# Substitutions in a nanobody against a Chryseobacterium DUF3887 protein

The starting design was a 121-residue nanobody (VHH), modelled against a DUF3887 domain-containing protein from Chryseobacterium at a site where the target's helices meet its strands.

Target sequence: MKKYILIFLPLFLINCSPKEHDKKEAEKITQKFYTLLKENNREEIFKLCGDELFKMASKEQVNQMFDASFSQFGNIKNDSLIYEQTSIIKGIHSINEYILIYNVKRDIKNTQEKFTLHKEDDSIKVVGYYISP

Starting design: QGQLVESGGGLVQPGGSLRLSCADAGDTFSAYVMAWYRQAPGKERELVARIFPNGSTDYADFVKGRFTISRDNAKSTLYLQMNSLKPEDTAMYYCARGLMLGGSPEGPDYWGQGTRVTVSA

Structure prediction before any mutation:
């Protein structure tokens, strides 16, 4: 127990991050998320989201957030992945975490948008979505 | 969208109380994560408290039960009740909002002009 806090951990673990398959899967999920947003297909977006995302907002409130984003920043034209990080959140039950940040062109104001995804069981789900102008 | 306008700051003695208010002139208040930040002279802004659309709250460790964040969505107004004030609470206090889902260490990043709180004898 005491040694692992040390330290070394896991530069090796970080460098040997979750399989390239999972990294590509996280990217596919966020790309699907953008496709569904552009199609206004909210029910299918919810299927991409994990339960943790809904701890802070109901589906109705999530829809209100999407509506506010379109009102303030406009429709999504293009997205470009600019940052990706994979890590393991240690705890009683370890969780693989994926952070993806996009530059997003919108017709009112361009944004930087951050996804947080967690792998639980065999499924990667969106558990956070943050839009910054 | 609308500006955030803070009020309720002032001069108060140690141990005293203040209630800060923040009016959001925009039309989507209920969709935002709302927060209070503060900035003492020469220091970086720091999160004081957050409140999510469903009413869940999140406080900085230094608050330690002394402050209470709340929101009134019908009035598009955010509040911070500050009790047991200490000299180290002296700062500009900023209302903030952001569009976010799920928990995130980043807070809202659109800020108002701020209201000054001074705690001194």
């Amino acid at each position: 127990m005491k040694k692992y806090i040390l330290i070394f951990l896991p530069l090796f673990l970080i460098n040997c991050s979750p399989k390239e398959h999972d990294k590509k899967e996280a990217e596919k999920i966020t790309q699907k998320f953008y496709t569904l947003l552009k199609e206004n297909n909210r029910e299918e977006i919810f299927k991409l989201c994990g339960d943790e995302l809904f701890k802070m907002a109901s589906k109705e409130q999530v829809n209100q957030m999407f509506d506010a984003s379109f009102s303030q920043f406009g429709n999504i034209k293009n997205d470009s992945l600019i940052y990706e990080q994979t890590s393991i959140i240690k705890g009683i039950h370890s969780i693989n975490e994926y952070i993806l940040i996009y530059n997003v062109k919108r017709d009112i104001k361009n944004t930087q948008e951050k996804f947080t995804l967690h792998k639980e069981d065999d499924s990667i789900k969106v558990v956070g979505y943050y839009i910054s102008p | 969208q609308g500006q955030l306008v803070e009020s309720g700051g002032g001069l108060v003695q140690p141990g005293g109380s203040l209630r800060l208010s923040c009016a959001d002139a925009g039309d989507t208040f209920s969709a935002y994560v709302m927060a209070w930040y503060r900035q003492a002279p020469g220091k970086e802004r720091e999160l004081v408290a957050r409140i999510f659309p469903n009413g869940s709250t999140d406080y900085a460790d230094f608050v330690k039960g002394r402050f209470t964040i709340s929101r009134d969505n019908a009035k598009s107004t955010l509040y911070l009740q500050m009790n047991s004030l200490k000299p180290e609470d002296t700062a500009m206090y900023y209302c903030a909002r952001g569009l976010m889902l799920g928990g995130s260490p980043e807070g809202p990043d659109y800020w108002g002009q701020g209201t000054r709180v001074t705690v001194s004898a």

Residues are numbered sequentially along each chain, not by an antibody scheme. Every structure and binding outcome here is a prediction drawn from a modelled interface, not a measurement.

The binder's CDR3 lay along the target's last strand, with backbone hydrogen bonds from L99 to target I131 and from L101 to target Y129. The L99 side chain rested on target M65, A68 and S69, while L101 reached into a hydrophobic pocket of target L53, V62, M65, F66 and Y129. Binder M100, E106, G107 and D109 gathered around target Y130, and E106 formed a salt bridge with target K114.

In CDR2, F52, P53 and N54 met the target around K55, M56 and Q61. The CDR1 residues T28, A31 and Y32, with framework Q1, lay against the target helix bearing Q64, A68 and Q72. Each design below was made from, and compared with, the best sequence up to that point, called the parent sequence.

## 1. P53Y/E106P

The predicted effect of P53Y/E106P was much weaker binding. In the parent sequence, binder P53 in CDR2 lay against target Q61 and hydrogen-bonded to it through the backbone, while E106 in CDR3 paired with target K114 and touched Y130. The variant could not be placed reliably on the target, so its contacts were unknown.

Replacing a proline frees the backbone, whereas introducing one constrains it and here also removed a negative charge. Either loop may have suffered, and the substitutions could not be judged separately.

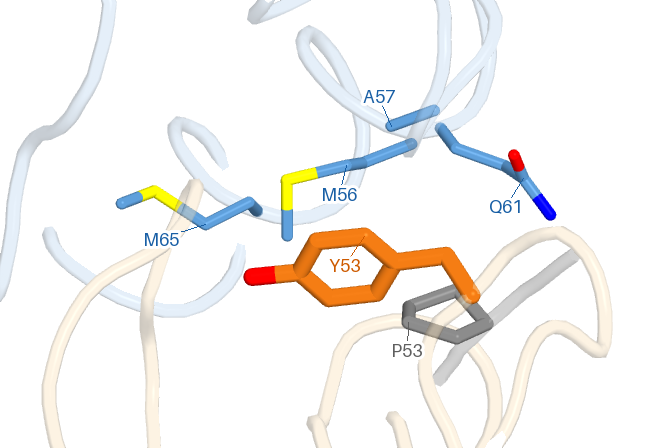
P53Y near target M56, A57, Q61 and M65, with the old side chain in gray, the new one in orange and target residues in blue. Only one of the repeated predictions is pictured each time, with dashes for its possible hydrogen bonds; a bond that most other predictions lack is treated as absent in the text.

## 2. M100F

For the M100F variant, the predicted strength of binding shrank. Binder M100 in CDR3 had leaned on target Y130, and phenylalanine did the same, while binder N54 picked up a contact with target A57. These contacts did not explain the decline. Possibly the flexible methionine fitted against the tyrosine better than a rigid ring could.

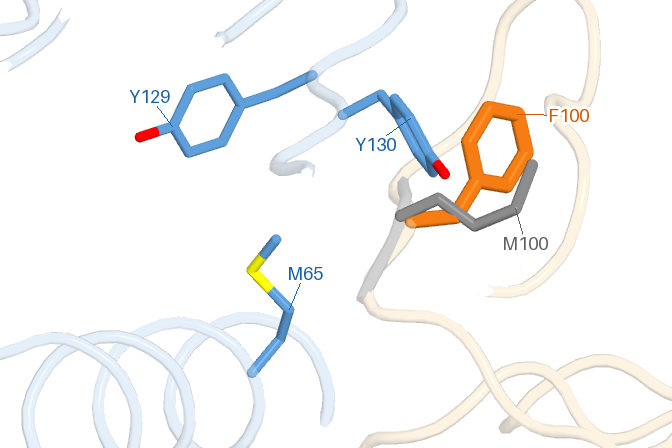
M100F beside target M65, Y129 and Y130.

## 3. N54D

The computed binding verdict on N54D was a large deterioration. Binder N54 in CDR2 had hydrogen-bonded to the backbone of target K55 and met target M56 through both packing and a backbone-to-backbone bond. No dependable pose emerged for the variant.

Aspartate has nearly the shape of asparagine, but it is charged and its side chain cannot donate a hydrogen bond. A carboxylate facing backbone carbonyls near the end of a target helix would plausibly be repelled.

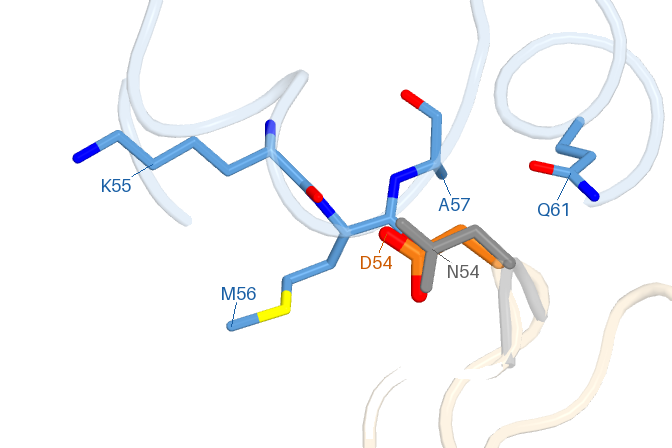
N54D laid onto the parent's pose, with target K55, M56, A57 and Q61.

## 4. L99N/L101F

The L99N/L101F variant was dropped, as it was predicted to bind the target worse. Binder N99 touched target Y130, giving up the leucine's contacts with M65, A68 and S69 and its backbone bond to I131. Binder F101 stayed in the pocket and reached target F33 and G128, but lost M65 and the backbone bond to Y129.

The pose shifted as well. Binder A31 moved from target Q64 to Q72, binder Q1 and T28 lost their helix contacts, and binder R50 and N54 gained hydrogen bonds to target M56 and Q64, respectively. The new contacts apparently did not make up for the lost pairing of CDR3 with the strand, though neither substitution could be blamed alone.

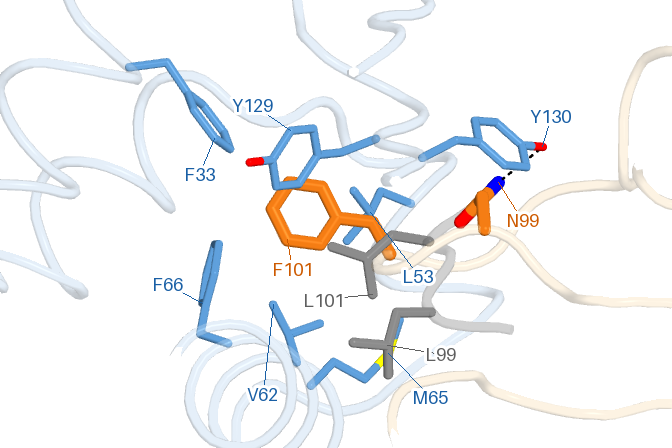
L99N/L101F among target F33, L53, V62, M65, F66, Y129 and Y130.

## 5. A31D

With A31D, predicted binding deteriorated sharply versus the parent sequence. The small A31 side chain in CDR1 had sat against target Q64, and with aspartate there the model found no convincing arrangement of the complex. A larger, charged group pressed against the helix may have been crowded, or stripped of water with no partner to compensate.

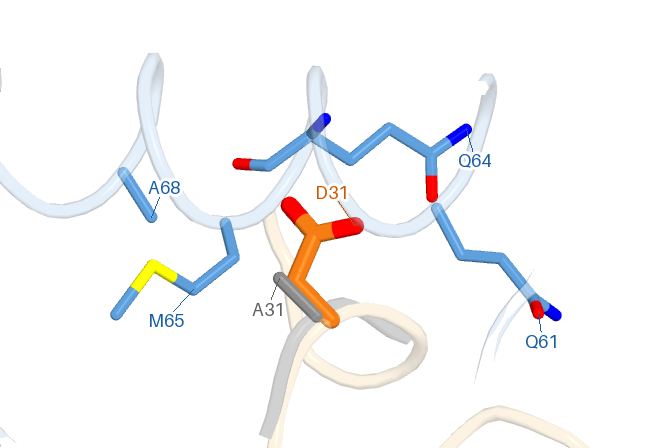
A31D superimposed on the parent's pose, next to target Q61, Q64, M65 and A68.

## 6. A31L/S56L

The expected consequence of A31L/S56L was greatly weakened binding. In the parent sequence, binder A31 touched target Q64, while binder S56 in CDR2 only grazed target K55 and M56. The variant's placement was too uncertain to yield contacts. Leucine is uncharged, so the result was compatible with a size limit at position 31, but the added bulk at binder position 56 could also have been responsible.

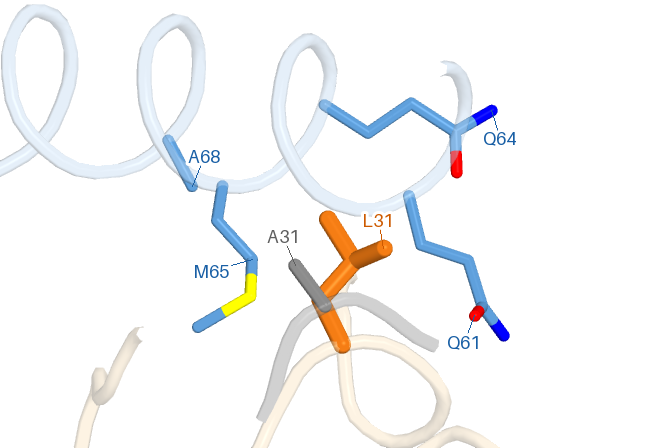
A31L with target Q61, Q64, M65 and A68.

## 7. A31S/G102L

The modelled effect of A31S/G102L was far weaker binding, and the variant had no trustworthy pose. Serine was a modest change to the binder residue facing target Q64. Leucine was a large one at G102, which followed the pocket-filling L101 in CDR3 and brushed target L53, M56, V127 and G128.

Glycine fits tight spaces and allows backbone angles that other residues resist, so its loss may have distorted the loop. This design did not separate that possibility from an effect of A31S.

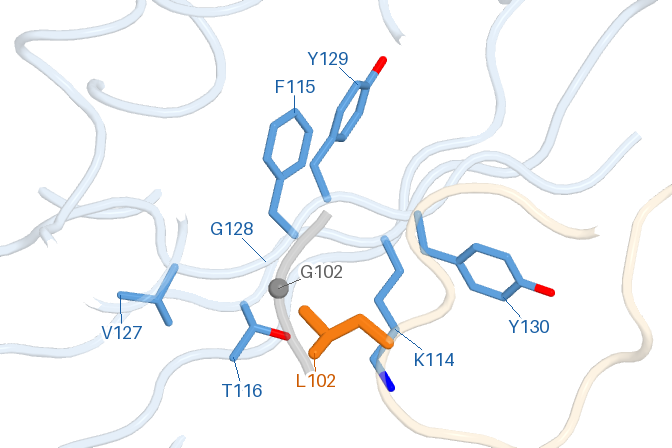
G102L overlaid on the parent's pose, near target K114, T116, V127, G128 and Y129.

## 8. G103S

For the G103S variant, the predicted strength of binding grew, and it became the parent sequence. Binder G103 in CDR3 had made no lasting contact with the target, whereas serine lightly touched target M56. Elsewhere, binder Q1 lost its contact with target Q72.

So faint a new contact hardly explained the gain. Serine may have steadied the loop by reducing its flexibility while remaining small enough to fit.

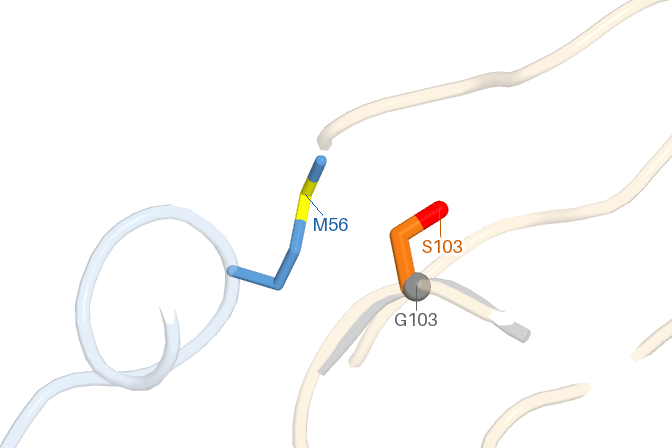
G103S beside target M56.

## 9. G98L/G107E

The computed binding verdict on G98L/G107E was a large improvement, and both substitutions joined G103S in the parent sequence. Binder G98 had had no consistent target partner, but leucine settled against target Y130. Binder G107 had only skimmed Y130 in the G103S design, and E107 hydrogen-bonded to it through the backbone. Binder S103 also pressed more closely on target M56, while binder D109 gained contact with target P133 and lost its hydrogen bond to S132.

Leucine offered a nonpolar surface suited to the tyrosine ring, and replacing the glycines may have helped CDR3 hold its bound shape. Neither substitution was tried alone, so the credit could not be divided, and no contact pointed to a role for the new charge.

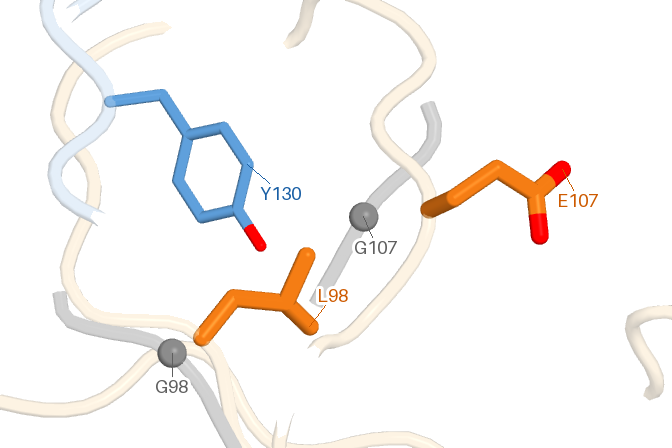
G98L/G107E around target Y130.

## 10. L101Q

The L101Q variant was discarded, with much poorer predicted binding. Binder Q101 kept the backbone bond to target Y129 and still touched L53, V62 and M65, but it lost the leucine's packing against the aromatic F66 and Y129. Because the backbone pairing survived, the cost probably came from the side chain: a polar amide is poorly satisfied in a hydrophobic pocket.

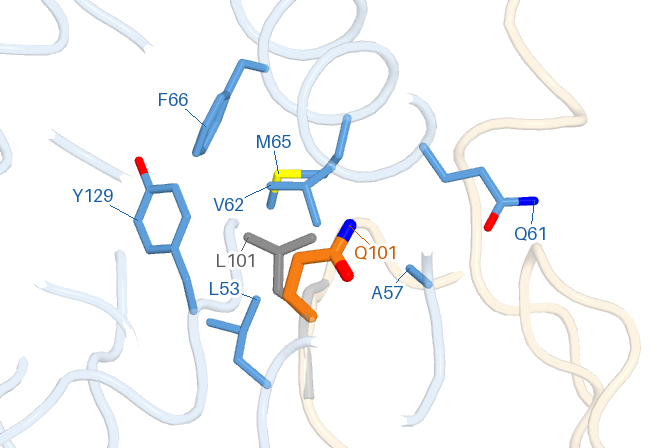
L101Q among target L53, V62, M65, F66 and Y129.

## 11. G102E

With G102E, modelled binding fell far below that of the parent sequence. Where glycine had made only glancing contacts, binder E102 formed a salt bridge with target K114, hydrogen-bonded to T116 and lay against G128. Its binder neighbour L101, however, lost its packing on target F66 and Y129.

The same aromatic contacts had disappeared with L101Q, suggesting that new polar bonds could not repay a poorly seated leucine. A need for glycine at position 102 would also fit the result of A31S/G102L.

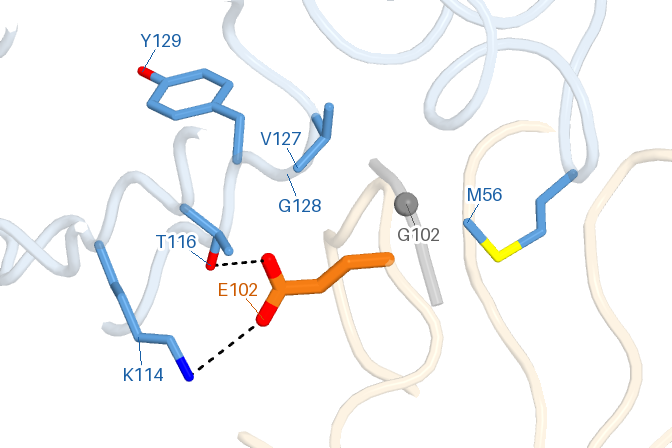
G102E with target M56, K114, T116, G128 and Y129.

## 12. P53Y/L101F

The predicted consequence of P53Y/L101F was severely weakened binding. Binder Y53 kept the proline's contacts with target Q61. Binder F101 retained the leucine's contacts, including the backbone bond to target Y129, and added F33 and G128. Binder S104 gained a hydrogen bond to target T116, but target M56 lost its backbone bond with binder N54 and its packing with binder S103.

The contacts at the substituted positions did not explain so large a loss. One or both of the bulkier rings may have eased the loops away from target M56. Each substitution had now appeared in two unfavorable pairs, though never alone.

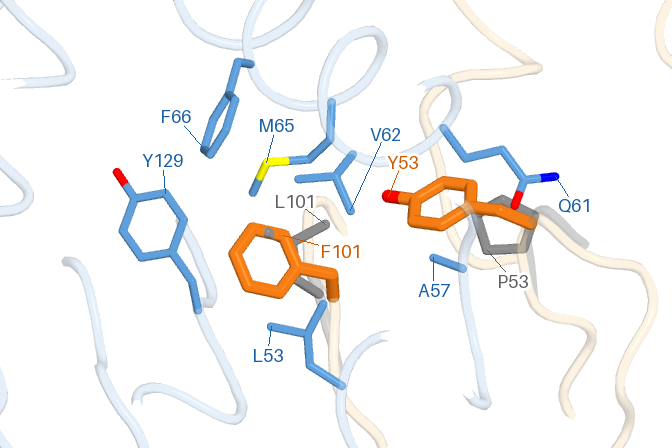
P53Y/L101F near target L53, A57, Q61, V62, M65, F66 and Y129.

## 13. E106V

The expected effect of E106V was weaker binding. Valine in CDR3 still touched target Y130, but the glutamate's packing and salt bridge with target K114 were gone, as was the packing of binder S103 on target M56. New hydrogen bonds ran from binder S104 to target T116 and from the backbone of binder P105 to K114. These neutral bonds seemed an incomplete replacement for a charged partner to the lysine.

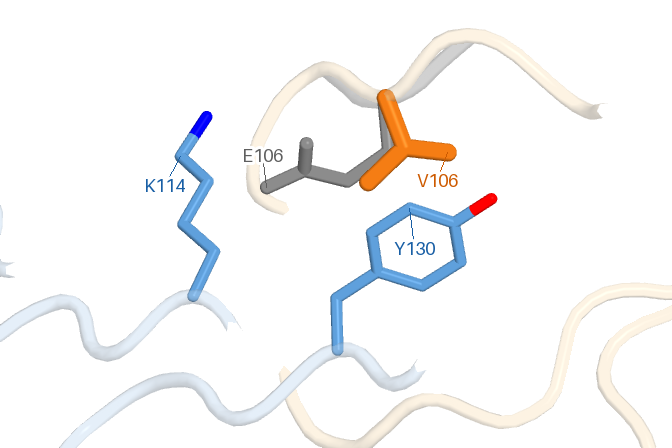
E106V beside target K114 and Y130.

## 14. D27L/N54S

For the D27L/N54S variant, the predicted strength of binding stayed about the same, and the parent sequence was retained. Binder position 27 in CDR1 made no regular target contact as either aspartate or leucine. Binder S54 kept the packing and backbone pairing with target M56, lost contact with A57, and hydrogen-bonded to the backbone of M56 instead of K55.

Set beside N54D, this suggested that the position accepts small, neutral hydrogen-bond donors, although an offsetting effect of D27L could not be excluded.

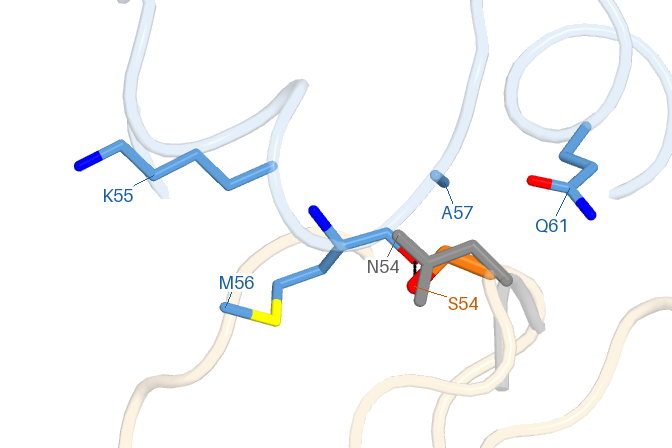
N54S with target K55, M56, A57 and Q61.

## 15. A31D/P108D

The computed binding verdict on A31D/P108D was a steep decline. Binder A31 had rested on target Q64, and P108 in CDR3 had lain at the fringe of target Y130. The variant could not be positioned with confidence. A31D alone had done the same to the starting design, so it may have been sufficient here, leaving the effect of P108D unknown.

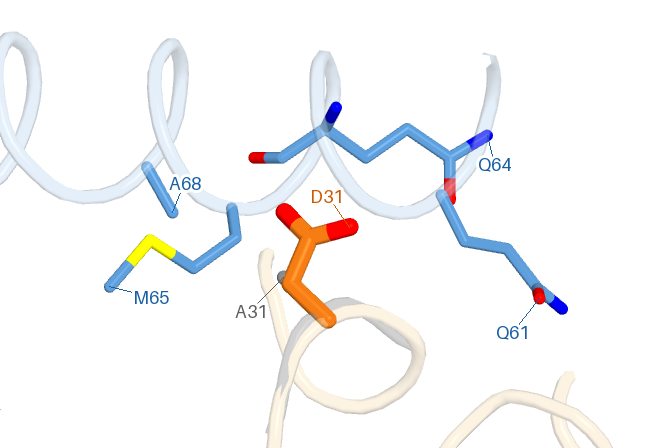
A31D placed on the parent's pose, near target Q61, Q64, M65 and A68.

## The best design

The best sequence was design 9, which carried G98L/G103S/G107E and was predicted to bind far better than the starting design, with a confidently modelled interface. All three substitutions replaced glycines in CDR3.

Final design: QGQLVESGGGLVQPGGSLRLSCADAGDTFSAYVMAWYRQAPGKERELVARIFPNGSTDYADFVKGRFTISRDNAKSTLYLQMNSLKPEDTAMYYCARLLMLGSSPEEPDYWGQGTRVTVSA

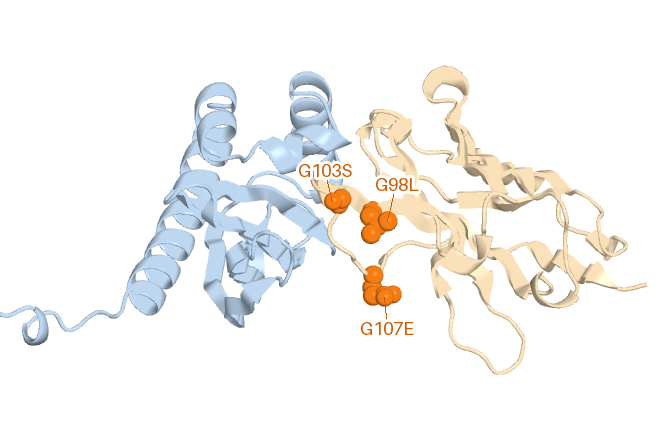
The whole final complex, with the target in pale blue, the binder in pale orange and the side chains of G98L/G103S/G107E as orange spheres.

## What this target wants from a binder

The predictions favored a CDR3 paired through its backbone with target Y129 and I131, with leucines at binder positions 99 and 101 covering the helix surface and filling the hydrophobic pocket. Around target Y130, they favored methionine over phenylalanine at binder position 100, and L98 together with E107. An acidic side chain at 106 suited target K114, and serine at 103 suited the space by target M56. Outside CDR3, the preferred designs kept alanine at 31, proline at 53 and a neutral hydrogen-bond donor at 54.

The predictions disfavored aspartate at binder positions 31 and 54, a polar side chain at 101, and the loss of glycine at 102. Aromatic rings at 53 and 101 also fared poorly, though only paired substitutions tested them. Added contacts did not improve predicted binding when they came with a loss of strand pairing, of L101 packing in the pocket, or of the hold on target M56.